Scientist: The target is an HTH LytTR-type domain-containing protein from Emticicia, possibly just one domain of it. Its site combines a C-terminal helix and tail with neighboring loops and strand residues.

Target sequence: MMNTVKILHKKRVFADEIVMLKGNVNYTELHFKNGKKIILAKTLKILYSTFSEHGFFRINRSNAVNIRYLSKTLENYAVVKLVNNVELNVSRRRRKHLKEFIYETTNI

Starting antibody Fv: VH: QVQLKQSGPGLVQPGGSLSITCTVSGFSDGINYDHWVRQSPGKGLEWLGVIEEDGDARYNTPFTSRLSINKDNSKSQVFFKMNSLQSNDTAIYYCARLEIGEEPYKLYWGQGTLVTVSA VL: DIQMTQSPVILSVSPGERVSFSCRASQSVSNYLHWYQQRTNGSPRLLIKYATTLESGIPSRFSGSGSGTDFTLSINSVESEDIADYYCQQSSGSVRTFGAGTKLELK

Predicted structure:
Amino acid sequence: MMNTVKILHKKRVFADEIVMLKGNVNYTELHFKNGKKIILAKTLKILYSTFSEHGFFRINRSNAVNIRYLSKTLENYAVVKLVNNVELNVSRRRRKHLKEFIYETTNI
Amino acid sequence: QVQLKQSGPGLVQPGGSLSITCTVSGFSDGINYDHWVRQSPGKGLEWLGVIEEDGDARYNTPFTSRLSINKDNSKSQVFFKMNSLQSNDTAIYYCARLEIGEEPYKLYWGQGTLVTVSA
Amino acid sequence: DIQMTQSPVILSVSPGERVSFSCRASQSVSNYLHWYQQRTNGSPRLLIKYATTLESGIPSRFSGSGSGTDFTLSINSVESEDIADYYCQQSSGSVRTFGAGTKLELK
Repeated sequence: MMNTVKILHKKRVFADEIVMLKGNVNYTELHFKNGKKIILAKTLKILYSTFSEHGFFRINRSNAVNIRYLSKTLENYAVVKLVNNVELNVSRRRRKHLKEFIYETTNI
Repeated sequence: QVQLKQSGPGLVQPGGSLSITCTVSGFSDGINYDHWVRQSPGKGLEWLGVIEEDGDARYNTPFTSRLSINKDNSKSQVFFKMNSLQSNDTAIYYCARLEIGEEPYKLYWGQGTLVTVSA
Repeated sequence: DIQMTQSPVILSVSPGERVSFSCRASQSVSNYLHWYQQRTNGSPRLLIKYATTLESGIPSRFSGSGSGTDFTLSINSVESEDIADYYCQQSSGSVRTFGAGTKLELK
């Protein structure tokens, strides 16, 4: 299954290779499962609009996570832990939406 | 390694209540969902509902008024209670756990509980 | 609710033959279609998830294909241990539903 996303005019990446997006005001870091990072001069908002169709969920102002790489939640969805052992806080208003998104994305 | 053990079996009179306890052992630390499914000659396999790790439950529409799923994480137990049983509720009732984490998504089944509603 | 229709009701094949099970949904379920095996007196066992993904521990002779409304489970070389009932199940709608099943028999 082809899961590439366009990140620049002539550059595409495989969404399933990316664990999370970490935003700053003016740029966003793409964190790959192999530890590689790419920095793009695009806001998290812009990149999230592209990645949201590929199983990414924005958990707070600064972070969107790929649910494929979620290993567990803590404190009733207040914290997510990824397969690379990174722990991230979930904004209070996003916790119910995260819970629903995980359920719908992993439904069997 | 994950094992689900169900209480039972049950004989219920029409209008009575059914309670099944599903005890889970050997589970991982990942996210989990505990589903309930029944199997009857008349309707085959029917999904009844699911409870999430935090105790939030969702029910199949026909059962919302008479089905309650609860859990006690400290005892690794899931409780299924259904009221107002009639003869067409005679079935084998299963609990099943979906685990999400470092291993691929994995679905584990209990052994089933035969429930008979006497005429 | 989304209806799941399985055909045929019974499949009779010789050991070593290829067999296919058909499942049709009354509306698109995308790839949210799963296949189960149930042996006599056993609990259901997940074989294929999301139409094509083999569950861990399931022999590679099992495969799944299809998307939308038409789905197929295949066994490329049937073994005696494969005698069972086979069910498809969708999880696209708010209510999960199962097909009525196909029984696999050996001649």

Colleague: All structures and binding outcomes here come from computation, not measurement. Numbering runs sequentially along each chain.

Scientist: Could heavy-chain E to S at position 52 and Y to W at position 105 boost binding?

Colleague: No, predicted binding stays level. In CDR-H2, serine gives up a hydrogen bond to target Y77, while in CDR-H3, tryptophan rests on target T106 as tyrosine does. The starting design remains the best so far.

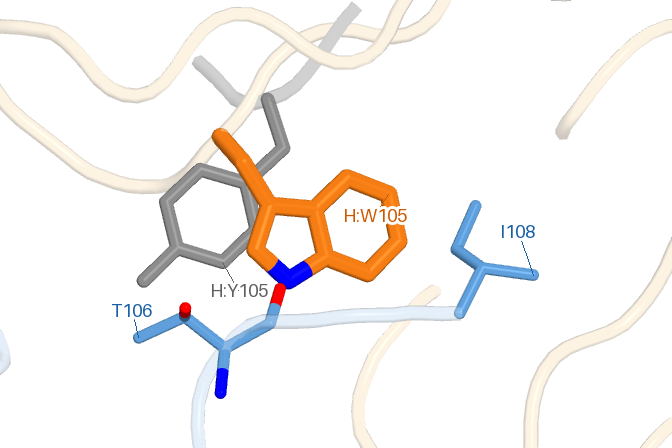
Heavy-chain Y to W at position 105 near target T106 and I108, with the old side chain gray, the new orange and target residues blue. Here and below, any dashes link polar atoms that lie close in one sampled model; a bond that most other predictions lack is treated as absent in the text.

Scientist: What does heavy-chain D to E at position 56 do to affinity?

Colleague: Nothing meaningful in the prediction, so it is dropped. Either acid forms a salt bridge from CDR-H2 to target K99, suggesting that charge matters more than length here.

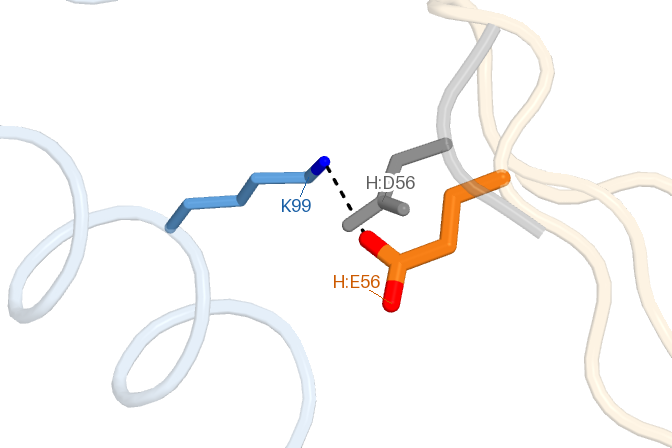
Heavy-chain D to E at position 56, with target K99.

Scientist: Any binding penalty from light-chain K to E at position 49 and R to G at position 96?

Colleague: None predicted, and no bonus, so neither stays. Framework position 49 leaves target I108, and CDR-L3 position 96 loses hydrogen bonds to target Y103 and the I108 backbone. New contacts, including light-chain Q89 against I108, may compensate.

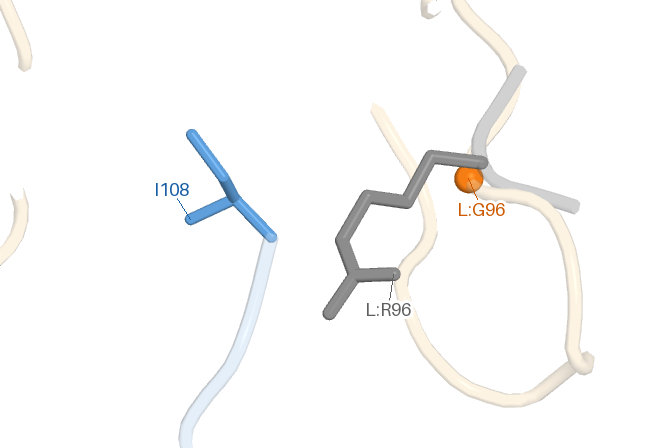
Light-chain R to G at position 96 near target I108, with the old binder overlaid on the new pose.

Scientist: What would you anticipate from heavy-chain V to Y at position 50 and E to W at position 52?

Colleague: A predicted decline, so both are discarded. Position 50 still meets target Y103, and tryptophan trades the Y77 hydrogen bond for packing against target K99, I102 and Y103. However, heavy-chain R58 loses Y103 and its salt bridge to target E100. The larger rings together may crowd CDR-H2.

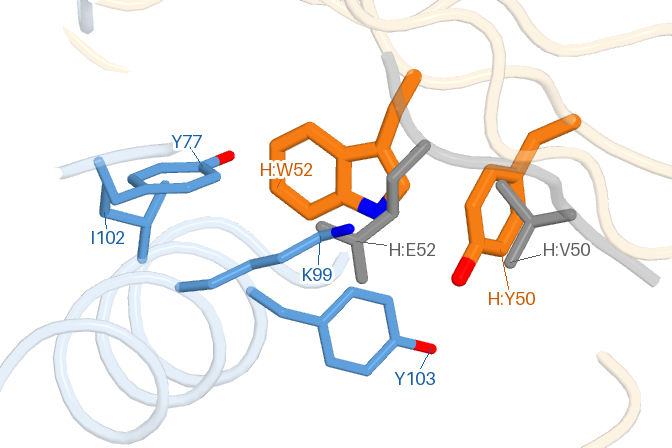
Heavy-chain V to Y at position 50 and E to W at position 52, with target Y77, K99, I102 and Y103.

Scientist: Do light-chain Y to T at position 32 and S to A at position 91 improve binding?

Colleague: No, the mutant is computed to be roughly neutral and is set aside. Position 32 in CDR-L1 loses only glancing contacts. Position 91 in CDR-L3 loses hydrogen bonds to target N107 and close packing with N107 and I108, perhaps offset by light-chain Y50 bonding to the target T105 backbone.

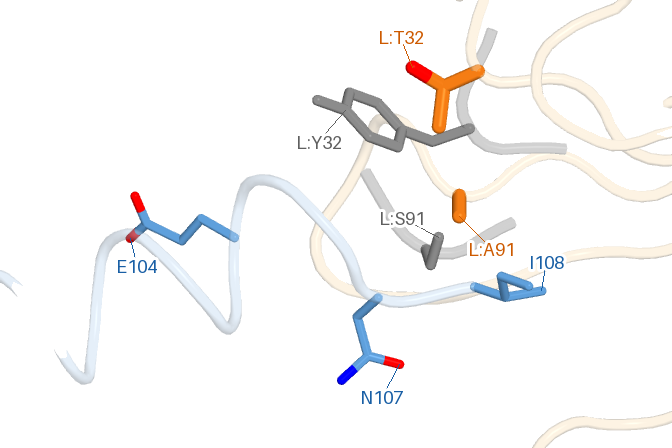
Light-chain Y to T at position 32 and S to A at position 91, with target E104, N107 and I108.

Scientist: Could heavy-chain Y to F at position 105 and light-chain Y to R at position 32 strengthen binding?

Colleague: Yes, predicted binding rises, making this the best design so far. Phenylalanine keeps the packing on target T106 without a hydroxyl. Where tyrosine only grazes target E104, the long arginine donates a hydrogen bond to its backbone. That may help, though neither mutation is tested alone.

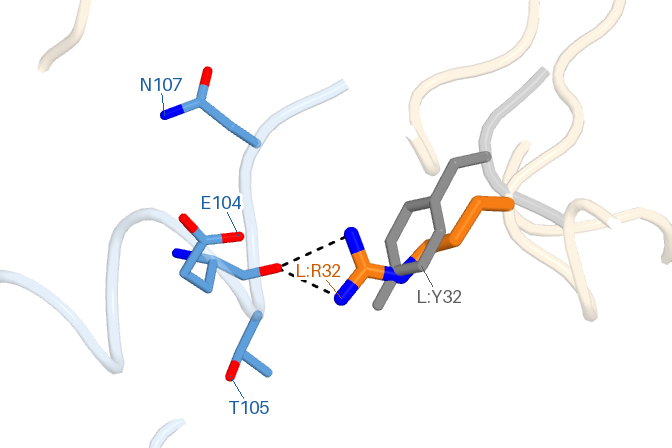
Light-chain Y to R at position 32, with target E104, T105 and N107.

Scientist: How does light-chain T to L at position 52 affect affinity?

Colleague: Predicted affinity holds steady, so threonine stays. Neither residue at this CDR-L2 position makes lasting contact with the target.

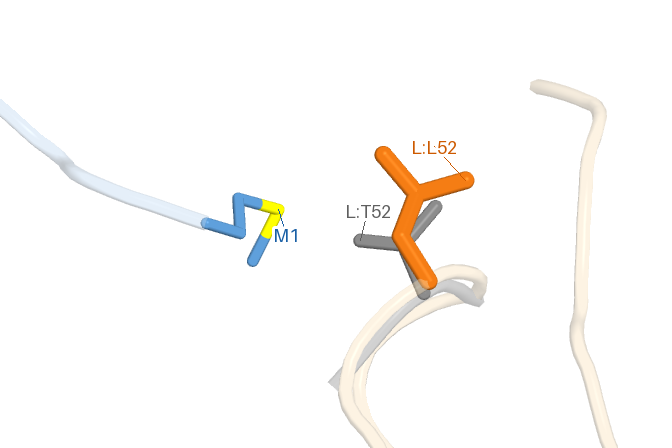
Light-chain T to L at position 52 and target M1, with the old binder overlaid on the new pose.

Scientist: Is there a penalty for heavy-chain G to N at position 30 and H to G at position 35?

Colleague: Neither penalty nor bonus is predicted, and both are left behind. In CDR-H1, position 30 still just brushes target S71, while position 35 loses its hydrogen bond to target N107. A new backbone hydrogen bond between heavy-chain I31 and S71 may balance that.

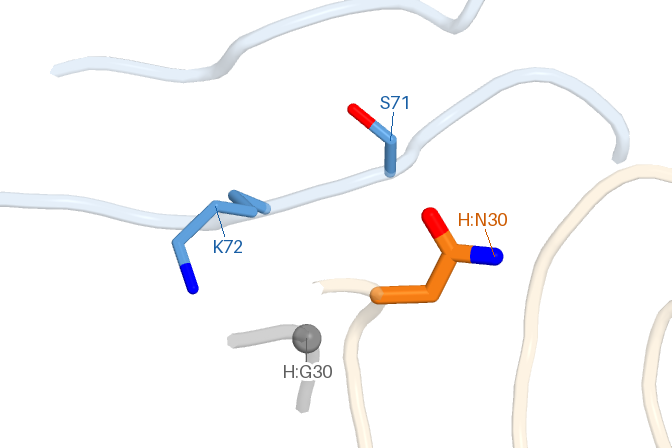
Heavy-chain G to N at position 30, with target S71 and K72.

Scientist: What do you expect from heavy-chain E to F at position 52 and P to L at position 104?

Colleague: A predicted improvement, and this becomes the best design so far. Phenylalanine packs against target K99 and Y103, which glutamate only skims in the preceding design. In CDR-H3, leucine keeps proline's contact with target R68 and adds I67, while heavy-chain E102 gains a salt bridge to target K33. Better nonpolar packing at either position could contribute.

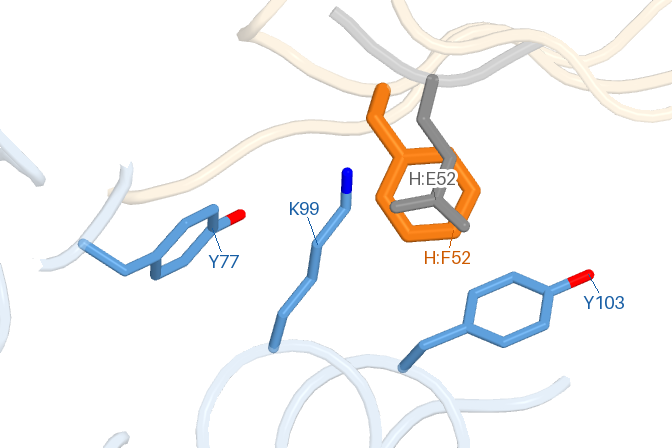
Heavy-chain E to F at position 52, with target Y77, K99 and Y103.

Scientist: Do heavy-chain I to N at position 31 and D to E at position 54 help?

Colleague: No, predicted binding worsens, so neither is kept. Asparagine gains hydrogen bonds to target T73 but gives up isoleucine's packing on target L70. Position 54 retains its salt bridge to target K99, while heavy-chain E102 loses target K33 and Y69. The polar gains apparently cannot cover the losses.

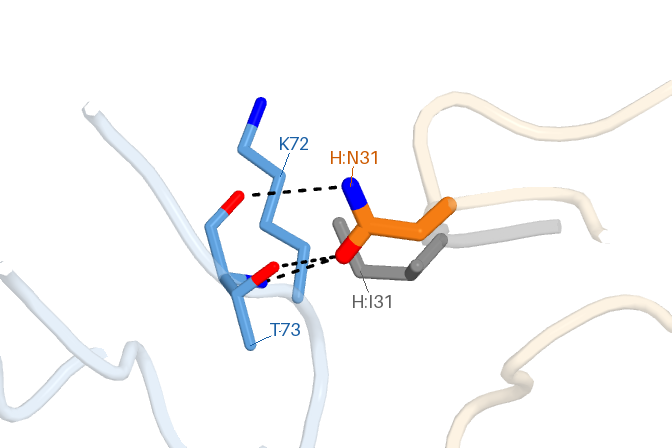
Heavy-chain I to N at position 31 near target K72 and T73, with the old binder overlaid on the new pose.

Scientist: Could heavy-chain G to P at position 30 and R to S at position 58 boost binding?

Colleague: No, predicted binding falls sharply, and the mutant is rejected. Short, uncharged serine cannot replace arginine's salt bridge to target E100. Position 30 stays at the interface's edge, but proline may strain CDR-H1, so either mutation could be responsible.

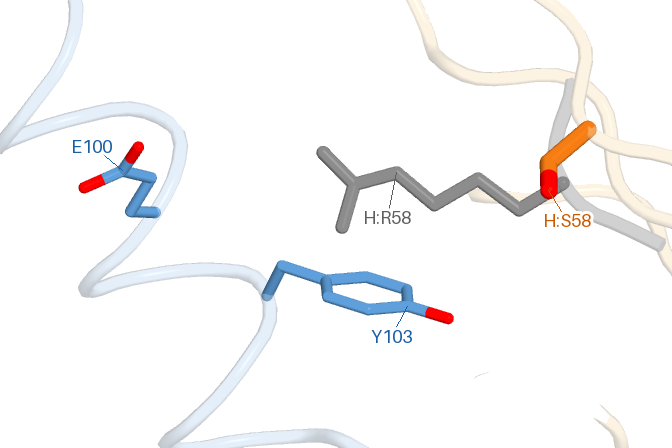
Heavy-chain R to S at position 58, with target E100 and Y103.

Scientist: What do heavy-chain I to L at position 31 and G to A at position 101 do to affinity?

Colleague: They lower it in the model and are dropped. Leucine meets target I102 instead of L70 and K72. Alanine, like glycine, only grazes target R68, yet heavy-chain L104 loses target I67 and R68. CDR-H3 may need glycine's flexibility.

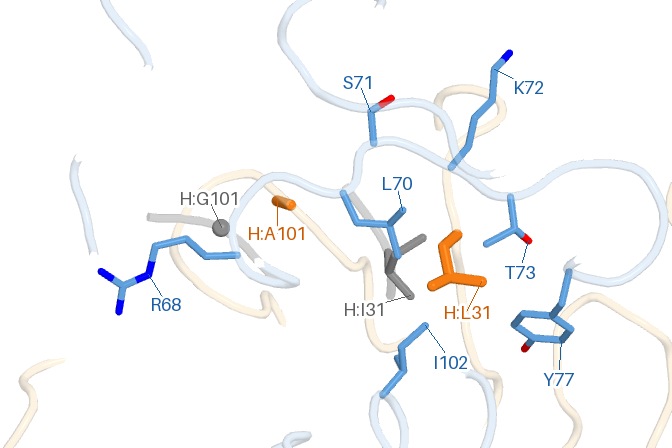
Heavy-chain I to L at position 31 and G to A at position 101, with target residues including R68, L70, K72 and I102.

Scientist: Any penalty from heavy-chain Y to M at position 33 and E to G at position 103?

Colleague: Yes, a predicted penalty, so neither carries forward. Methionine keeps tyrosine's contacts with target I102 and Y103 and adds T106. Position 103, previously free of the target, bonds backbone to backbone with target R68. But heavy-chain E102 loses target K33 and Y69, and heavy-chain L104 loses target I67, suggesting an unfavorable shift in CDR-H3.

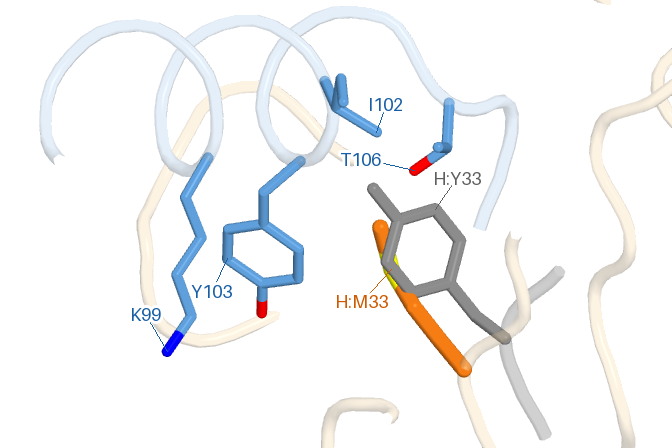
Heavy-chain Y to M at position 33, with target K99, I102, Y103 and T106.

Scientist: What would you anticipate from heavy-chain G to E at position 101 and F to S at position 105?

Colleague: A computed decline, so both go. Glutamate finds no stable partner, even though glycine lies near target R68. Serine seems too small to cover target T106 as the ring does, and heavy-chain E102 again loses target K33 and Y69.

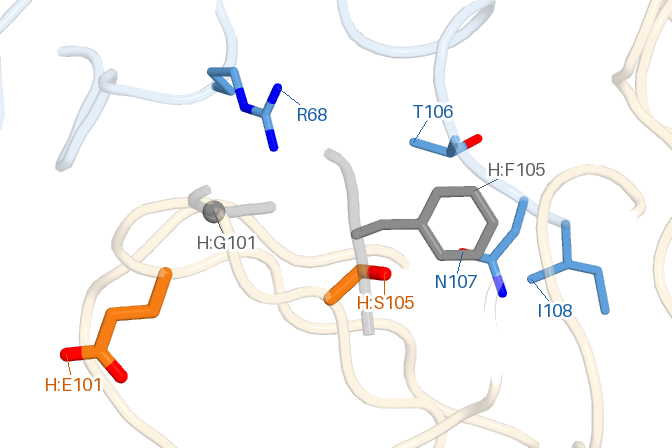
Heavy-chain G to E at position 101 and F to S at position 105, with target R68, T106, N107 and I108.

Scientist: Does heavy-chain E to D at position 102 improve binding?

Colleague: No, predicted binding weakens, so glutamate stays. Aspartate loses the salt bridge to target K33 and the packing on target Y69. With the same charge but one less methylene, it probably lacks the reach.

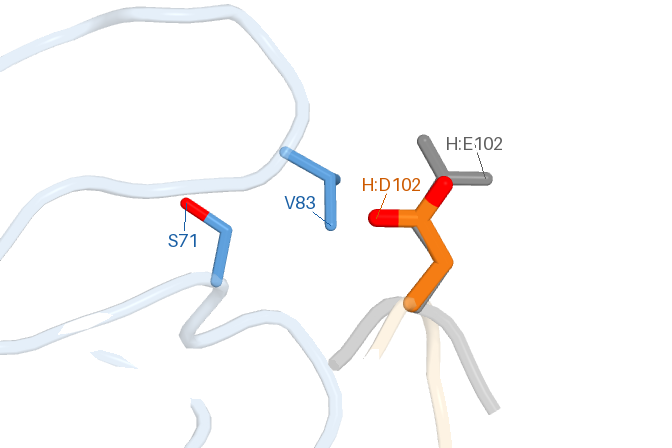
Heavy-chain E to D at position 102 and target S71 and V83, with the old binder overlaid on the new pose.

Scientist: Could heavy-chain F to Q at position 52 and F to L at position 105 strengthen binding?

Colleague: No, they are predicted to reduce it and are not adopted. Glutamine gives up the ring's packing against target K99 and Y103. Leucine keeps target T106 and adds I108, so position 52 is the likelier cause, though this pair cannot settle it.

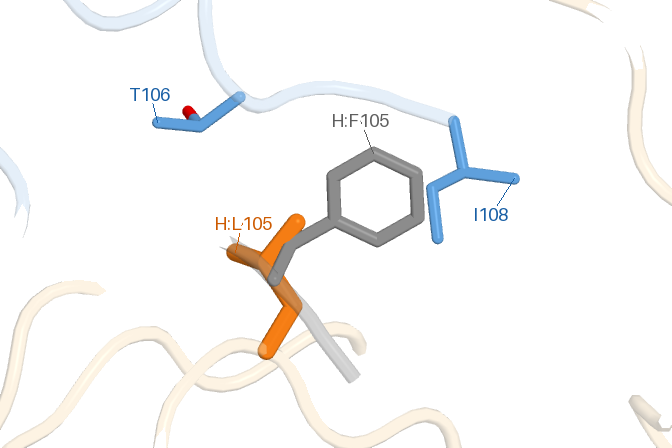
Heavy-chain F to L at position 105, with target T106 and I108.

Scientist: What does light-chain S to R at position 91 do to affinity?

Colleague: It raises predicted affinity and is kept. Serine packs against target N107 and I108. Arginine retains I108, hydrogen-bonds to the N107 backbone and forms a salt bridge with target E104. Its length and positive charge appear to suit that acidic helix residue.

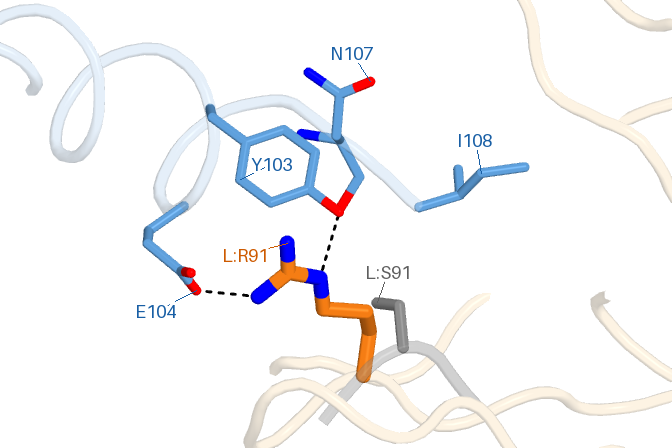
Light-chain S to R at position 91, with target Y103, E104, N107 and I108.

Scientist: Which design is best overall?

Colleague: That last mutant, predicted to bind far better than the start, with a confidently modelled interface. It carries the mutations to heavy-chain F52, L104 and F105 and light-chain R32 and R91.

Final sequence: VH: QVQLKQSGPGLVQPGGSLSITCTVSGFSDGINYDHWVRQSPGKGLEWLGVIFEDGDARYNTPFTSRLSINKDNSKSQVFFKMNSLQSNDTAIYYCARLEIGEELFKLYWGQGTLVTVSA VL: DIQMTQSPVILSVSPGERVSFSCRASQSVSNRLHWYQQRTNGSPRLLIKYATTLESGIPSRFSGSGSGTDFTLSINSVESEDIADYYCQQRSGSVRTFGAGTKLELK

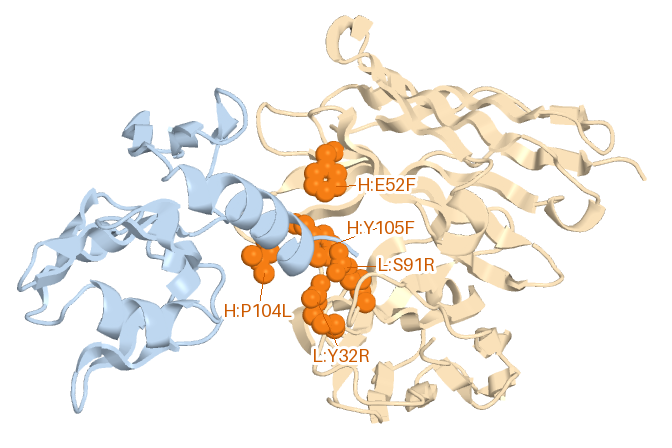
The final complex, with the target pale blue, the binder pale orange and side chains differing from the start as orange spheres.

Scientist: So what does this target want from a binder?

Colleague: The predictions favor nonpolar packing bordered by matched charges. On the heavy chain, that means I31 on target L70, aromatic Y33 and F52 against target Y103, L104 on target I67 and R68, and F105 on target T106 and I108. Acids at heavy-chain 54 and 56 meet target K99, heavy-chain R58 meets target E100, and heavy-chain E102 reaches target K33. Light-chain arginines at 32 and 91 engage the backbone and side chain of target E104, respectively.

They argue against shortening heavy-chain E102. Less certainly, because these mutations come in pairs, they disfavor bulky rings at both heavy-chain 50 and 52, proline at 30 with serine at 58, and replacing I31 or G101 in that chain. Extra contacts offer little predicted benefit when they come with a disturbed CDR-H3.